Biochemist: We have a nanobody design against the bacterial chemotaxis protein CheW.

The target sequence is: MRAQEEYFGVHADEKLQEEASEVQLVSFLLGEEEFGADILMVQEIIRMQPITRVPNAPHFVEGVINLRGKVIPIVDLRKRLHIDGITDKKKMRVIVVEVDTKMTGFIVDAVSQVLRIPKSTIEPPPSIVIAGIDSEYITGVSKLGEKLLILLDFSKILTTREKKALHEVET

The starting design is: QLQLVESGGGLVQAGGSLRLSCTASGSANAMGWFRQGPGKEREFVAVIFRDSGDTYYVDSVKGRFTISRDNAKNTLYLQMNSLKSEDTAVYYCAAGSFFPEKGYEYWGKGTRVTVSS

The two are predicted to dock like this:
């Protein structure tokens, strides 16, 4: 039992240090709600560009752009998540994310700032009211003053089937 | 290869100001500042994009720090006002496609900022 006690003690200290650690999130708006995503997943933040439409794409796929020689599919994140609202098109941005060597751009209503959030303050997502949205890509929530920050994992927004369809649009 | 040389670090009292500079040997779309305090992980501070002029800051420095660039001189600046002891760090200039798979591709050697109370 002495080895197990030392084992638990060491692992408890490591877990406490990990929970006291911080994550840096890019914060962005979709409608009236504020979201955050791990800054390490973000390749680039660009302004809206002319988008080449692709026939027979899913409704949330706006088309493709050419980003320095790479063809990148563009997803309207409001349409993907069924979020309504009026937005100032001048504030709209594309967050470019790379997962598994493939890049996808996500249109958002605005990008605000980078937040440092202690991991210990991140709570599991409530079981509520994300109307019709698969909660697997919502990884948590955090309080930011009077606002609720909804943590989002870009790598999980699209199903495996949808990722496959997007790669067919790129070719 | 893009080379980055920082300058302007030093010792300053709390509430004071410093201006950091970073001269680049060429241009990049994104240039930014990171910092590493004693015993801490390196953290993002600010970024500016060449084409749009958009800037983004970590929340702890927003309103106190201002990032800017002079494209003709390939020089990046960080104006740091209302400095606090927690701003003590080595400040690194970085450049590249904002977050390639390993982060910024090019890094300076850093300039030390010490804020005394």
């Amino acid at each position: 039992m002495r080895a197990q006690e030392e084992y638990f003690g060491v692992h408890a200290d490591e877990k406490l240090q990990e929970e006291a650690s911080e994550v840096q999130l890019v914060s962005f708006l979709l409608g009236e709600e504020e979201f955050g995503a791990d800054i390490l997943m973000v390749q680039e933040i660009i302004r809206m560009q002319p988008i080449t439409r692709v026939p027979n794409a899913p409704h949330f796929v706006e088309g493709v752009i050419n980003l320095r020689g790479k063809v990148i599919p563009i997803v309207d994140l409001r349409k993907r998540l069924h979020i309504d609202g009026i937005t100032d098109k001048k504030k709209m941005r594309v967050i470019v994310v790379e997962v598994d060597t493939k890049m996808t751009g996500f249109i958002v209503d605005a990008v605000s700032q980078v937040l440092r959030i202690p991991k210990s303050t991140i709570e599991p997502p409530p079981s509520i009211v994300i109307a019709g949205i698969d909660s697997e890509y919502i990884t948590g929530v955090s309080k930011l003053g009077e606002k609720l920050l909804i943590l989002l994992d870009f790598s999980k927004i699209l199903t495996t089937r949808e990722k496959k369809a997007l790669h067919e649009v790129e070719t | 290869q893009l080379q980055l040389v920082e300058s302007g670090g030093g010792l300053v009292q709390a509430g004071g100001s410093l201006r950091l500079s970073c001269t680049a040997s060429g241009s990049a779309n994104a240039m930014g500042w990171f910092r590493q305090g004693p015993g801490k992980e390196r953290e993002f501070v600010a970024v500016i994009f060449r084409d749009s002029g958009d800037t983004y800051y970590v929340d702890s420095v927003k309103g106190r720090f201002t990032i800017s660039r002079d494209n003709a001189k390939n020089t990046l600046y960080l104006q740091m006002n209302s400095l606090k002891s927690e701003d003590t760090a080595v400040y690194y200039c970085a450049a590249g496609s904002f977050f390639p798979e390993k982060g910024y591709e090019y890094w300076g050697k850093g300039t030390r900022v010490t804020v005394s109370s």

How does it sit on the target?

Structural biologist: The complex structures, and the binding effects judged from them, are all computed rather than measured. Numbering runs sequentially along each chain, with no antibody scheme.

The binder lies mainly against the target's strands, with Y57 and D59 forming backbone hydrogen bonds to target V114. Binder F44, F49, Y56, F98 and F99 cover a largely hydrophobic surface that includes target I39, V42, I45, V111 and V114. Binder D54 forms salt bridges with target R47 and R93, and binder E43 forms one with target R116.

Biochemist: Call the best design at any point the parent. D54G removes the binder carboxylate that pairs with target R47 and R93. Is predicted binding tighter, looser or the same?

Structural biologist: Much looser, and the prediction no longer places the binder reliably. Glycine offers the arginines no countercharge and makes the backbone more flexible, either of which could matter.

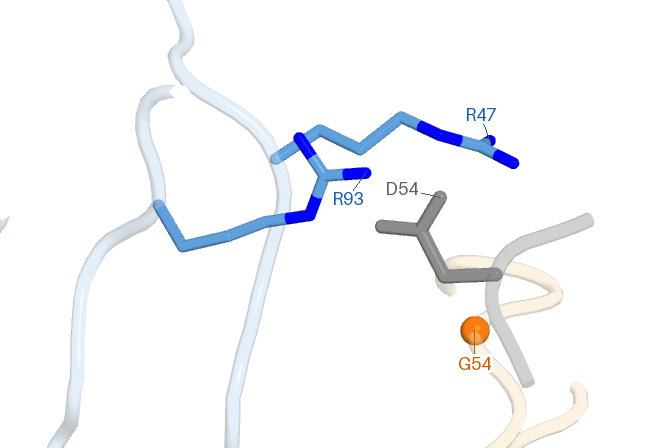
Binder mutation D54G beside target R47 and R93, with the old side chain in gray, the new residue in orange and target residues in blue. Here and below, any dashes link polar atoms that lie close in one sampled model; the discussion ignores those that don't recur across predictions.

Biochemist: Binder F99 rests against target I39, V42 and Q43. What's the verdict on F99L?

Structural biologist: Unfavorable, with far weaker predicted binding and no dependable pose. Leucine is still hydrophobic, so this patch probably needs the size or flat shape of the ring as well.

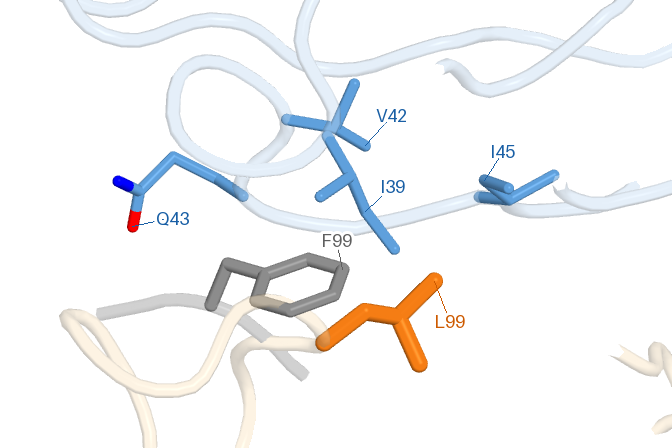
Binder mutation F99L, laid onto the parent's pose, with target I39, V42, Q43 and I45.

Biochemist: Binder Y56 covers target I45 and V111. Does Y56V damage binding?

Structural biologist: It does; predicted binding suffers. The valine touches target Q113 instead, and among other shifts, binder D51 comes near the like-charged target E44. A short branched side chain seems unable to cover the two hydrophobic residues as the ring does.

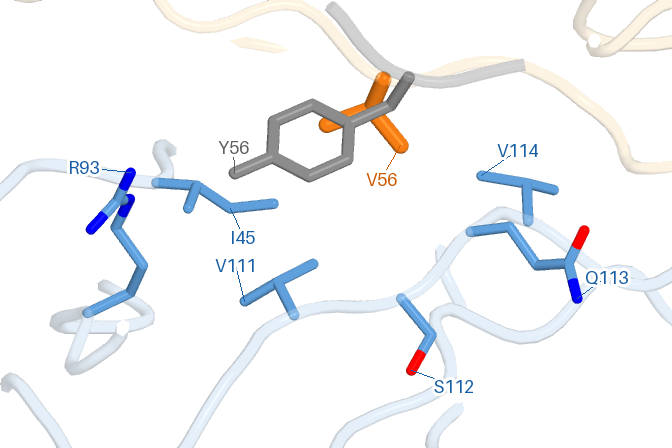
Binder mutation Y56V among target I45, R93, V111, S112, Q113 and V114.

Biochemist: Binder E101 only grazes target Q43 and E98. My colleague thinks E101D binds more poorly than the parent. Is that so?

Structural biologist: Yes, the prediction agrees with your colleague. The aspartate sits close to target E98, and binder R50 now approaches target R68. Both pairings put like charges together, which may explain why a conservative mutation at the rim has a cost.

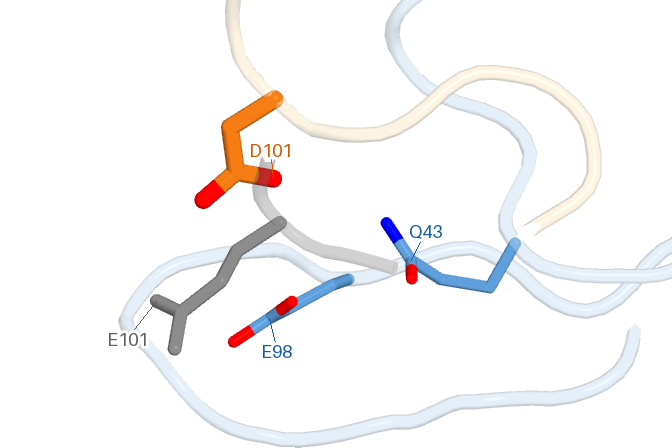
Binder mutation E101D near target Q43 and E98.

Biochemist: D54T puts a small polar residue in place of the aspartate that bridges target R47 and R93. Is that an improvement or a regression?

Structural biologist: A large predicted regression, leaving the binder's placement uncertain. Threonine can hydrogen bond but carries no charge. Taken with glycine, it suggests that the arginines need an acidic partner.

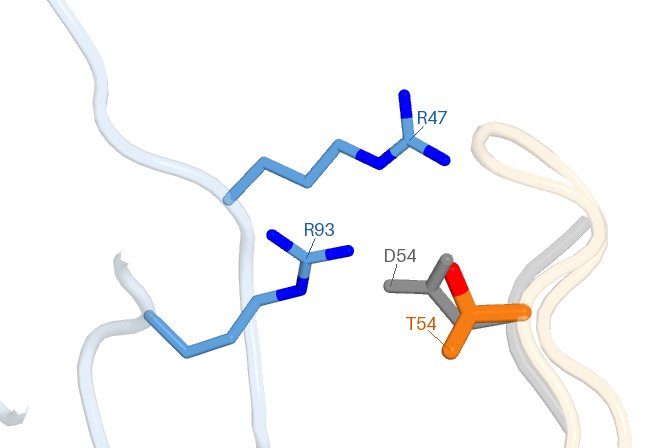
Binder mutation D54T, laid onto the parent's pose, with target R47 and R93.

Biochemist: Binder F49 leans on target I45. Does F49W weaken or strengthen binding?

Structural biologist: It greatly weakens predicted binding. There is no trustworthy pose to read contacts from, so I can only suggest that the larger indole ring lacks room against this strand.

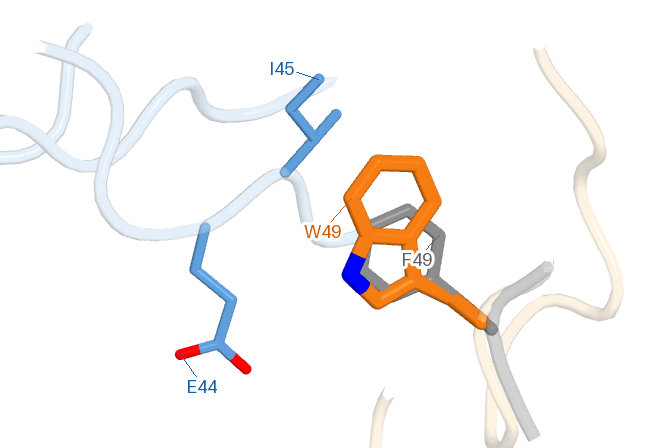
Binder mutation F49W, laid onto the parent's pose, with target E44 and I45.

Biochemist: F99K puts lysine where the binder's ring meets target I39, V42 and Q43. Tighter, looser or the same?

Structural biologist: Far looser in the prediction, with no convincing arrangement of the complex. Burying a charge against isoleucine and valine is likely costly. Since leucine also fares badly, losing the ring may be enough by itself.

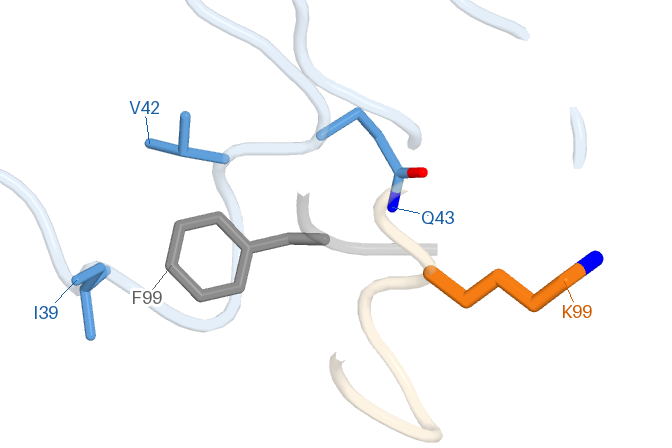
Binder mutation F99K, laid onto the parent's pose, with target I39, V42 and Q43.

Biochemist: D54E lengthens the acid that pairs with target R47 and R93. What's the binding verdict?

Structural biologist: Unfavorable: computed binding is weaker, though the loss is smaller than with glycine or threonine. Both salt bridges survive, and the glutamate lies against target R47. However, binder S52 loses its packing on that arginine, and binder F44 leaves target I39. The charge apparently preserves the pose, while the extra methylene may disturb the fit.

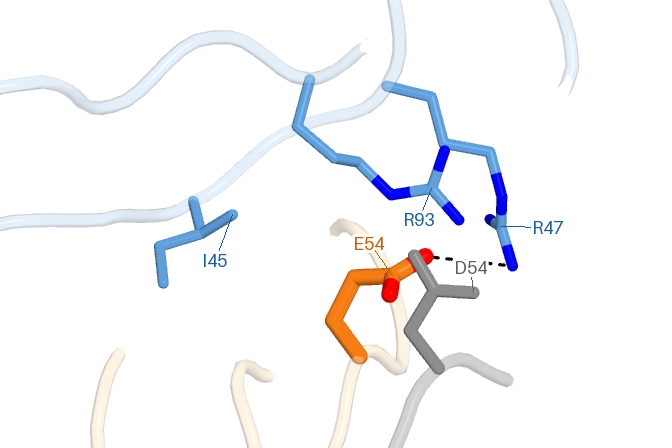
Binder mutation D54E with target I45, R47 and R93.

Biochemist: Binder S52 nestles against target R47 and makes a backbone hydrogen bond with it. Does S52K harm binding?

Structural biologist: It does; modelled binding suffers badly, and no reliable pose emerges. A long, positive side chain beside an arginine could bring both crowding and repulsion. The starting design remains the parent.

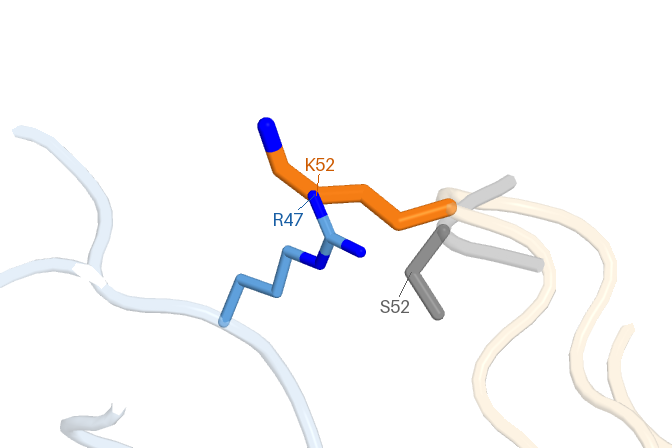
Binder mutation S52K, laid onto the parent's pose, with target R47.

Biochemist: Binder F98 lies across target V42, E44 and I45. My colleague expects F98G to bind more poorly. What is your opinion?

Structural biologist: It is predicted to bind more strongly, and it becomes the parent. Glycine hardly reaches target Q43 and E44, but contacts appear elsewhere. Binder V58 meets target V114, while binder K62 touches target Q113 and hydrogen bonds to the backbone of target S112. Binder R35 is no longer close to the like-charged target R116, although binder F49 loses target I45. Removing the ring may let the binder settle better along the strand carrying target V114.

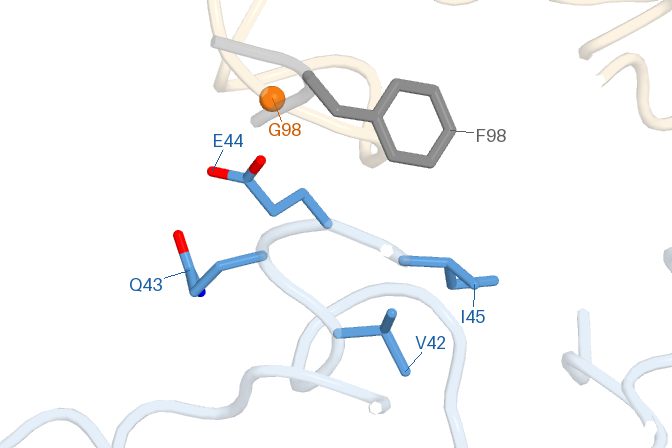
Binder mutation F98G with target V42, Q43, E44 and I45.

Biochemist: In this parent, binder S52 still touches target R47. Is S52R an improvement or a regression?

Structural biologist: A large regression in predicted binding, without a credible docked structure. As with lysine, a bulky cation probably sits poorly beside target R47. These two variants cannot separate the effect of size from that of charge.

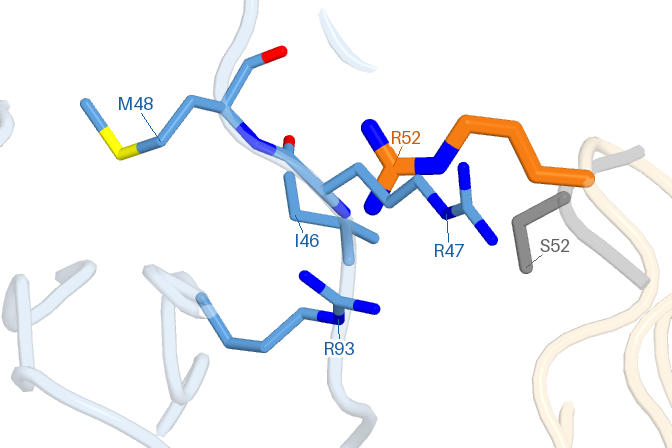
Binder mutation S52R, laid onto the parent's pose, with target I46, R47, M48 and R93.

Biochemist: Binder D54 still bridges target R47 and R93. With F98G in place, does D54E weaken or strengthen binding?

Structural biologist: It weakens predicted binding here too. Glutamate keeps both salt bridges and rests on target R47, with no changes elsewhere, so the contacts don't explain the loss. The shorter aspartate may simply hold its carboxylate in place with less flexibility to give up.

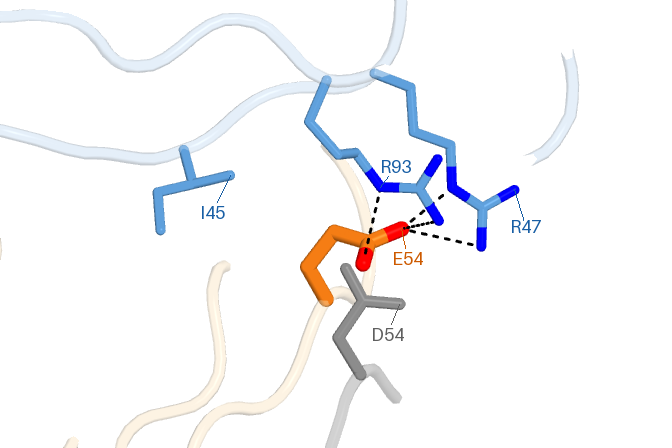
Binder mutation D54E in the F98G background, with target I45, R47 and R93.

Biochemist: Binder S97 only brushes target E44 and R68. Give me a verdict on S97V: tighter, looser or the same?

Structural biologist: Tighter, by prediction, so S97V joins F98G in the parent. Valine makes only glancing contact with target Q43, E44 and R68, while binder V58 gains contact with target R116. The local contacts explain little. Perhaps the beta-branched residue steadies the loop next to the glycine.

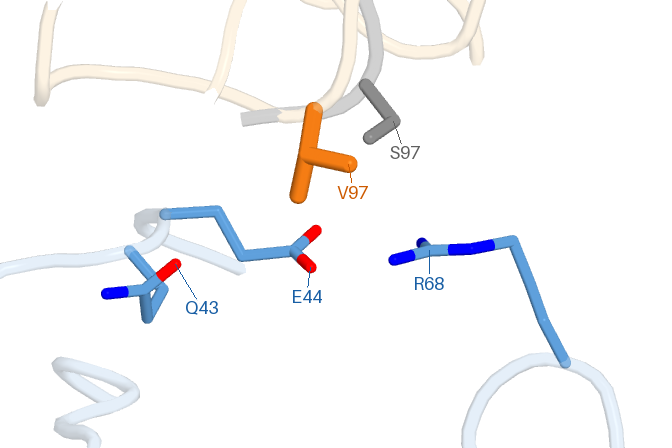
Binder mutation S97V near target Q43, E44 and R68.

Biochemist: Binder P100 sits against target L40, V42 and Q43. What's the verdict on P100S?

Structural biologist: Favorable, with stronger computed binding, and the mutation is carried forward. Serine lies against the helical target residues I39 and L40. Binder F49 regains target I45, and binder D51 forms a salt bridge with target R68, though it also nears the acidic target E44. Binder F44 loses target I39, and binder F99 loses a backbone hydrogen bond to target Q43. Releasing proline's constraint plausibly lets the loop reseat, with a net gain.

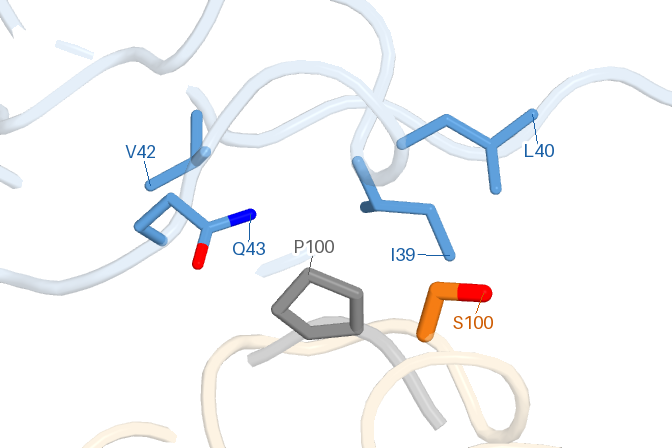
Binder mutation P100S with target I39, L40, V42 and Q43.

Biochemist: Binder G98 now shares a backbone hydrogen bond with target Q43. Does restoring the ring with G98F damage binding?

Structural biologist: It does; predicted binding falls sharply. The phenylalanine touches target Q43, but the hydrogen bond disappears and the ring's original contacts do not return. Binder F49 also comes away from target E44 and I45. The bulk seems to keep the binder from lying close to this strand.

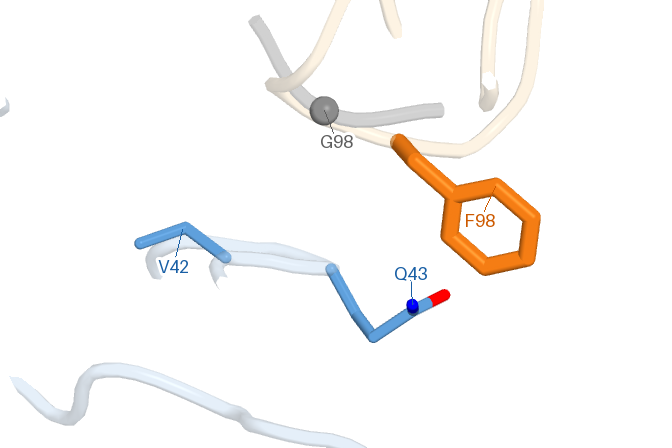
Binder mutation G98F with target V42 and Q43.

Biochemist: G98V puts a smaller side chain on that same glycine, whose backbone bonds to target Q43. Is my colleague right to expect poorer binding than the parent's?

Structural biologist: Yes, it is predicted to be much poorer. Valine keeps the hydrogen bond and presses against target Q43. Binder F44 gains contacts with target Q24 and I39, while binder V58 loses target R116. Those changes don't account for so large a drop. Both substitutions are consistent with a need for glycine's small size or backbone freedom.

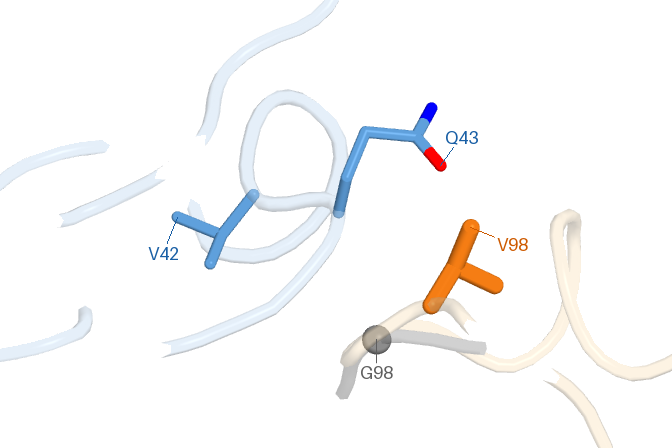
Binder mutation G98V with target V42 and Q43.

Biochemist: Binder N29 hydrogen bonds to target E44 and R68. Is N29D an improvement or a regression?

Structural biologist: A predicted regression. Aspartate lies against target R68 and forms a salt bridge with it, but the bond to target E44 goes, and binder D51 loses its own bridge to that arginine. Asparagine's amide can both donate and accept hydrogen bonds, which probably suits neighbors of opposite charge better than a carboxylate does.

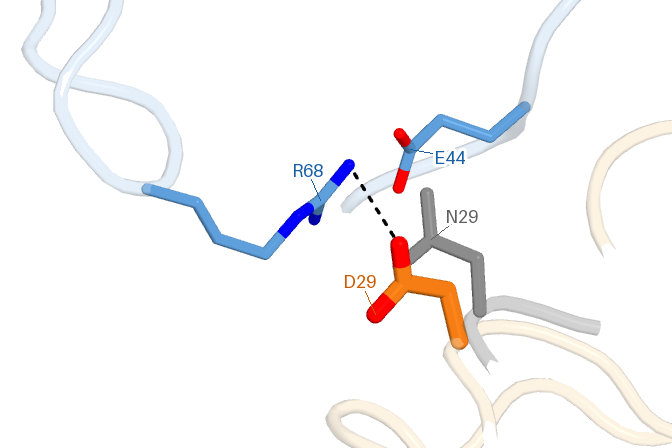
Binder mutation N29D with target E44 and R68.

Biochemist: Which design comes out best overall?

Structural biologist: The one carrying S97V+F98G+P100S. It is predicted to bind far better than the starting design, and its interface is modelled with confidence.

Its sequence is: QLQLVESGGGLVQAGGSLRLSCTASGSANAMGWFRQGPGKEREFVAVIFRDSGDTYYVDSVKGRFTISRDNAKNTLYLQMNSLKSEDTAVYYCAAGVGFSEKGYEYWGKGTRVTVSS

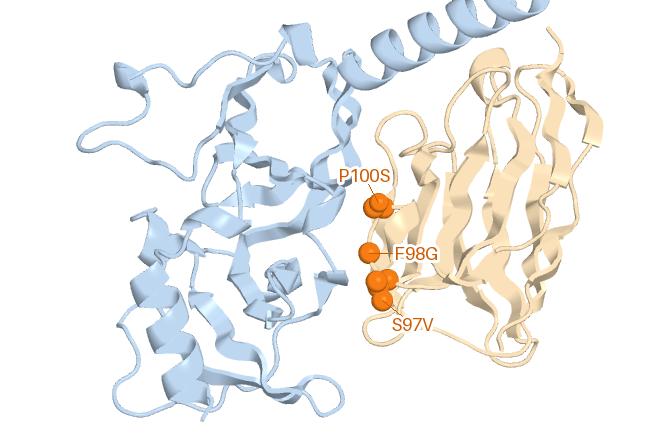
The whole final complex, with the target in pale blue, the binder in pale orange and the side chains changed by S97V+F98G+P100S as orange spheres.

Biochemist: So what does this target want from a binder?

Structural biologist: The predictions favor a short acid at binder position 54, facing target R47 and R93. Glutamate is a poorer match, and the uncharged replacements are far poorer. Nearby, they favor the small S52 against target R47, and the neutral amide of N29 between target E44 and R68.

For the hydrophobic surface, they favor aromatic rings of suitable size: binder F49 on target I45, Y56 on target I45 and V111, and F99, which ends up among target V26, I39, V42, I45 and V114. Backbone bonds from binder Y57 and D59 to target V114 also support the modelled interface, as does the bridge from binder E43 to target R116, though no variant tests them.

Around binder F99, the favored loop has valine at 97, glycine at 98 and serine at 100, with the glycine's backbone bonded to target Q43. The predictions argue against a side chain at binder position 98, long cations at 52, tryptophan at 49, losing the rings at 56 or 99, and shortening E101 so that its charge sits close to target E98.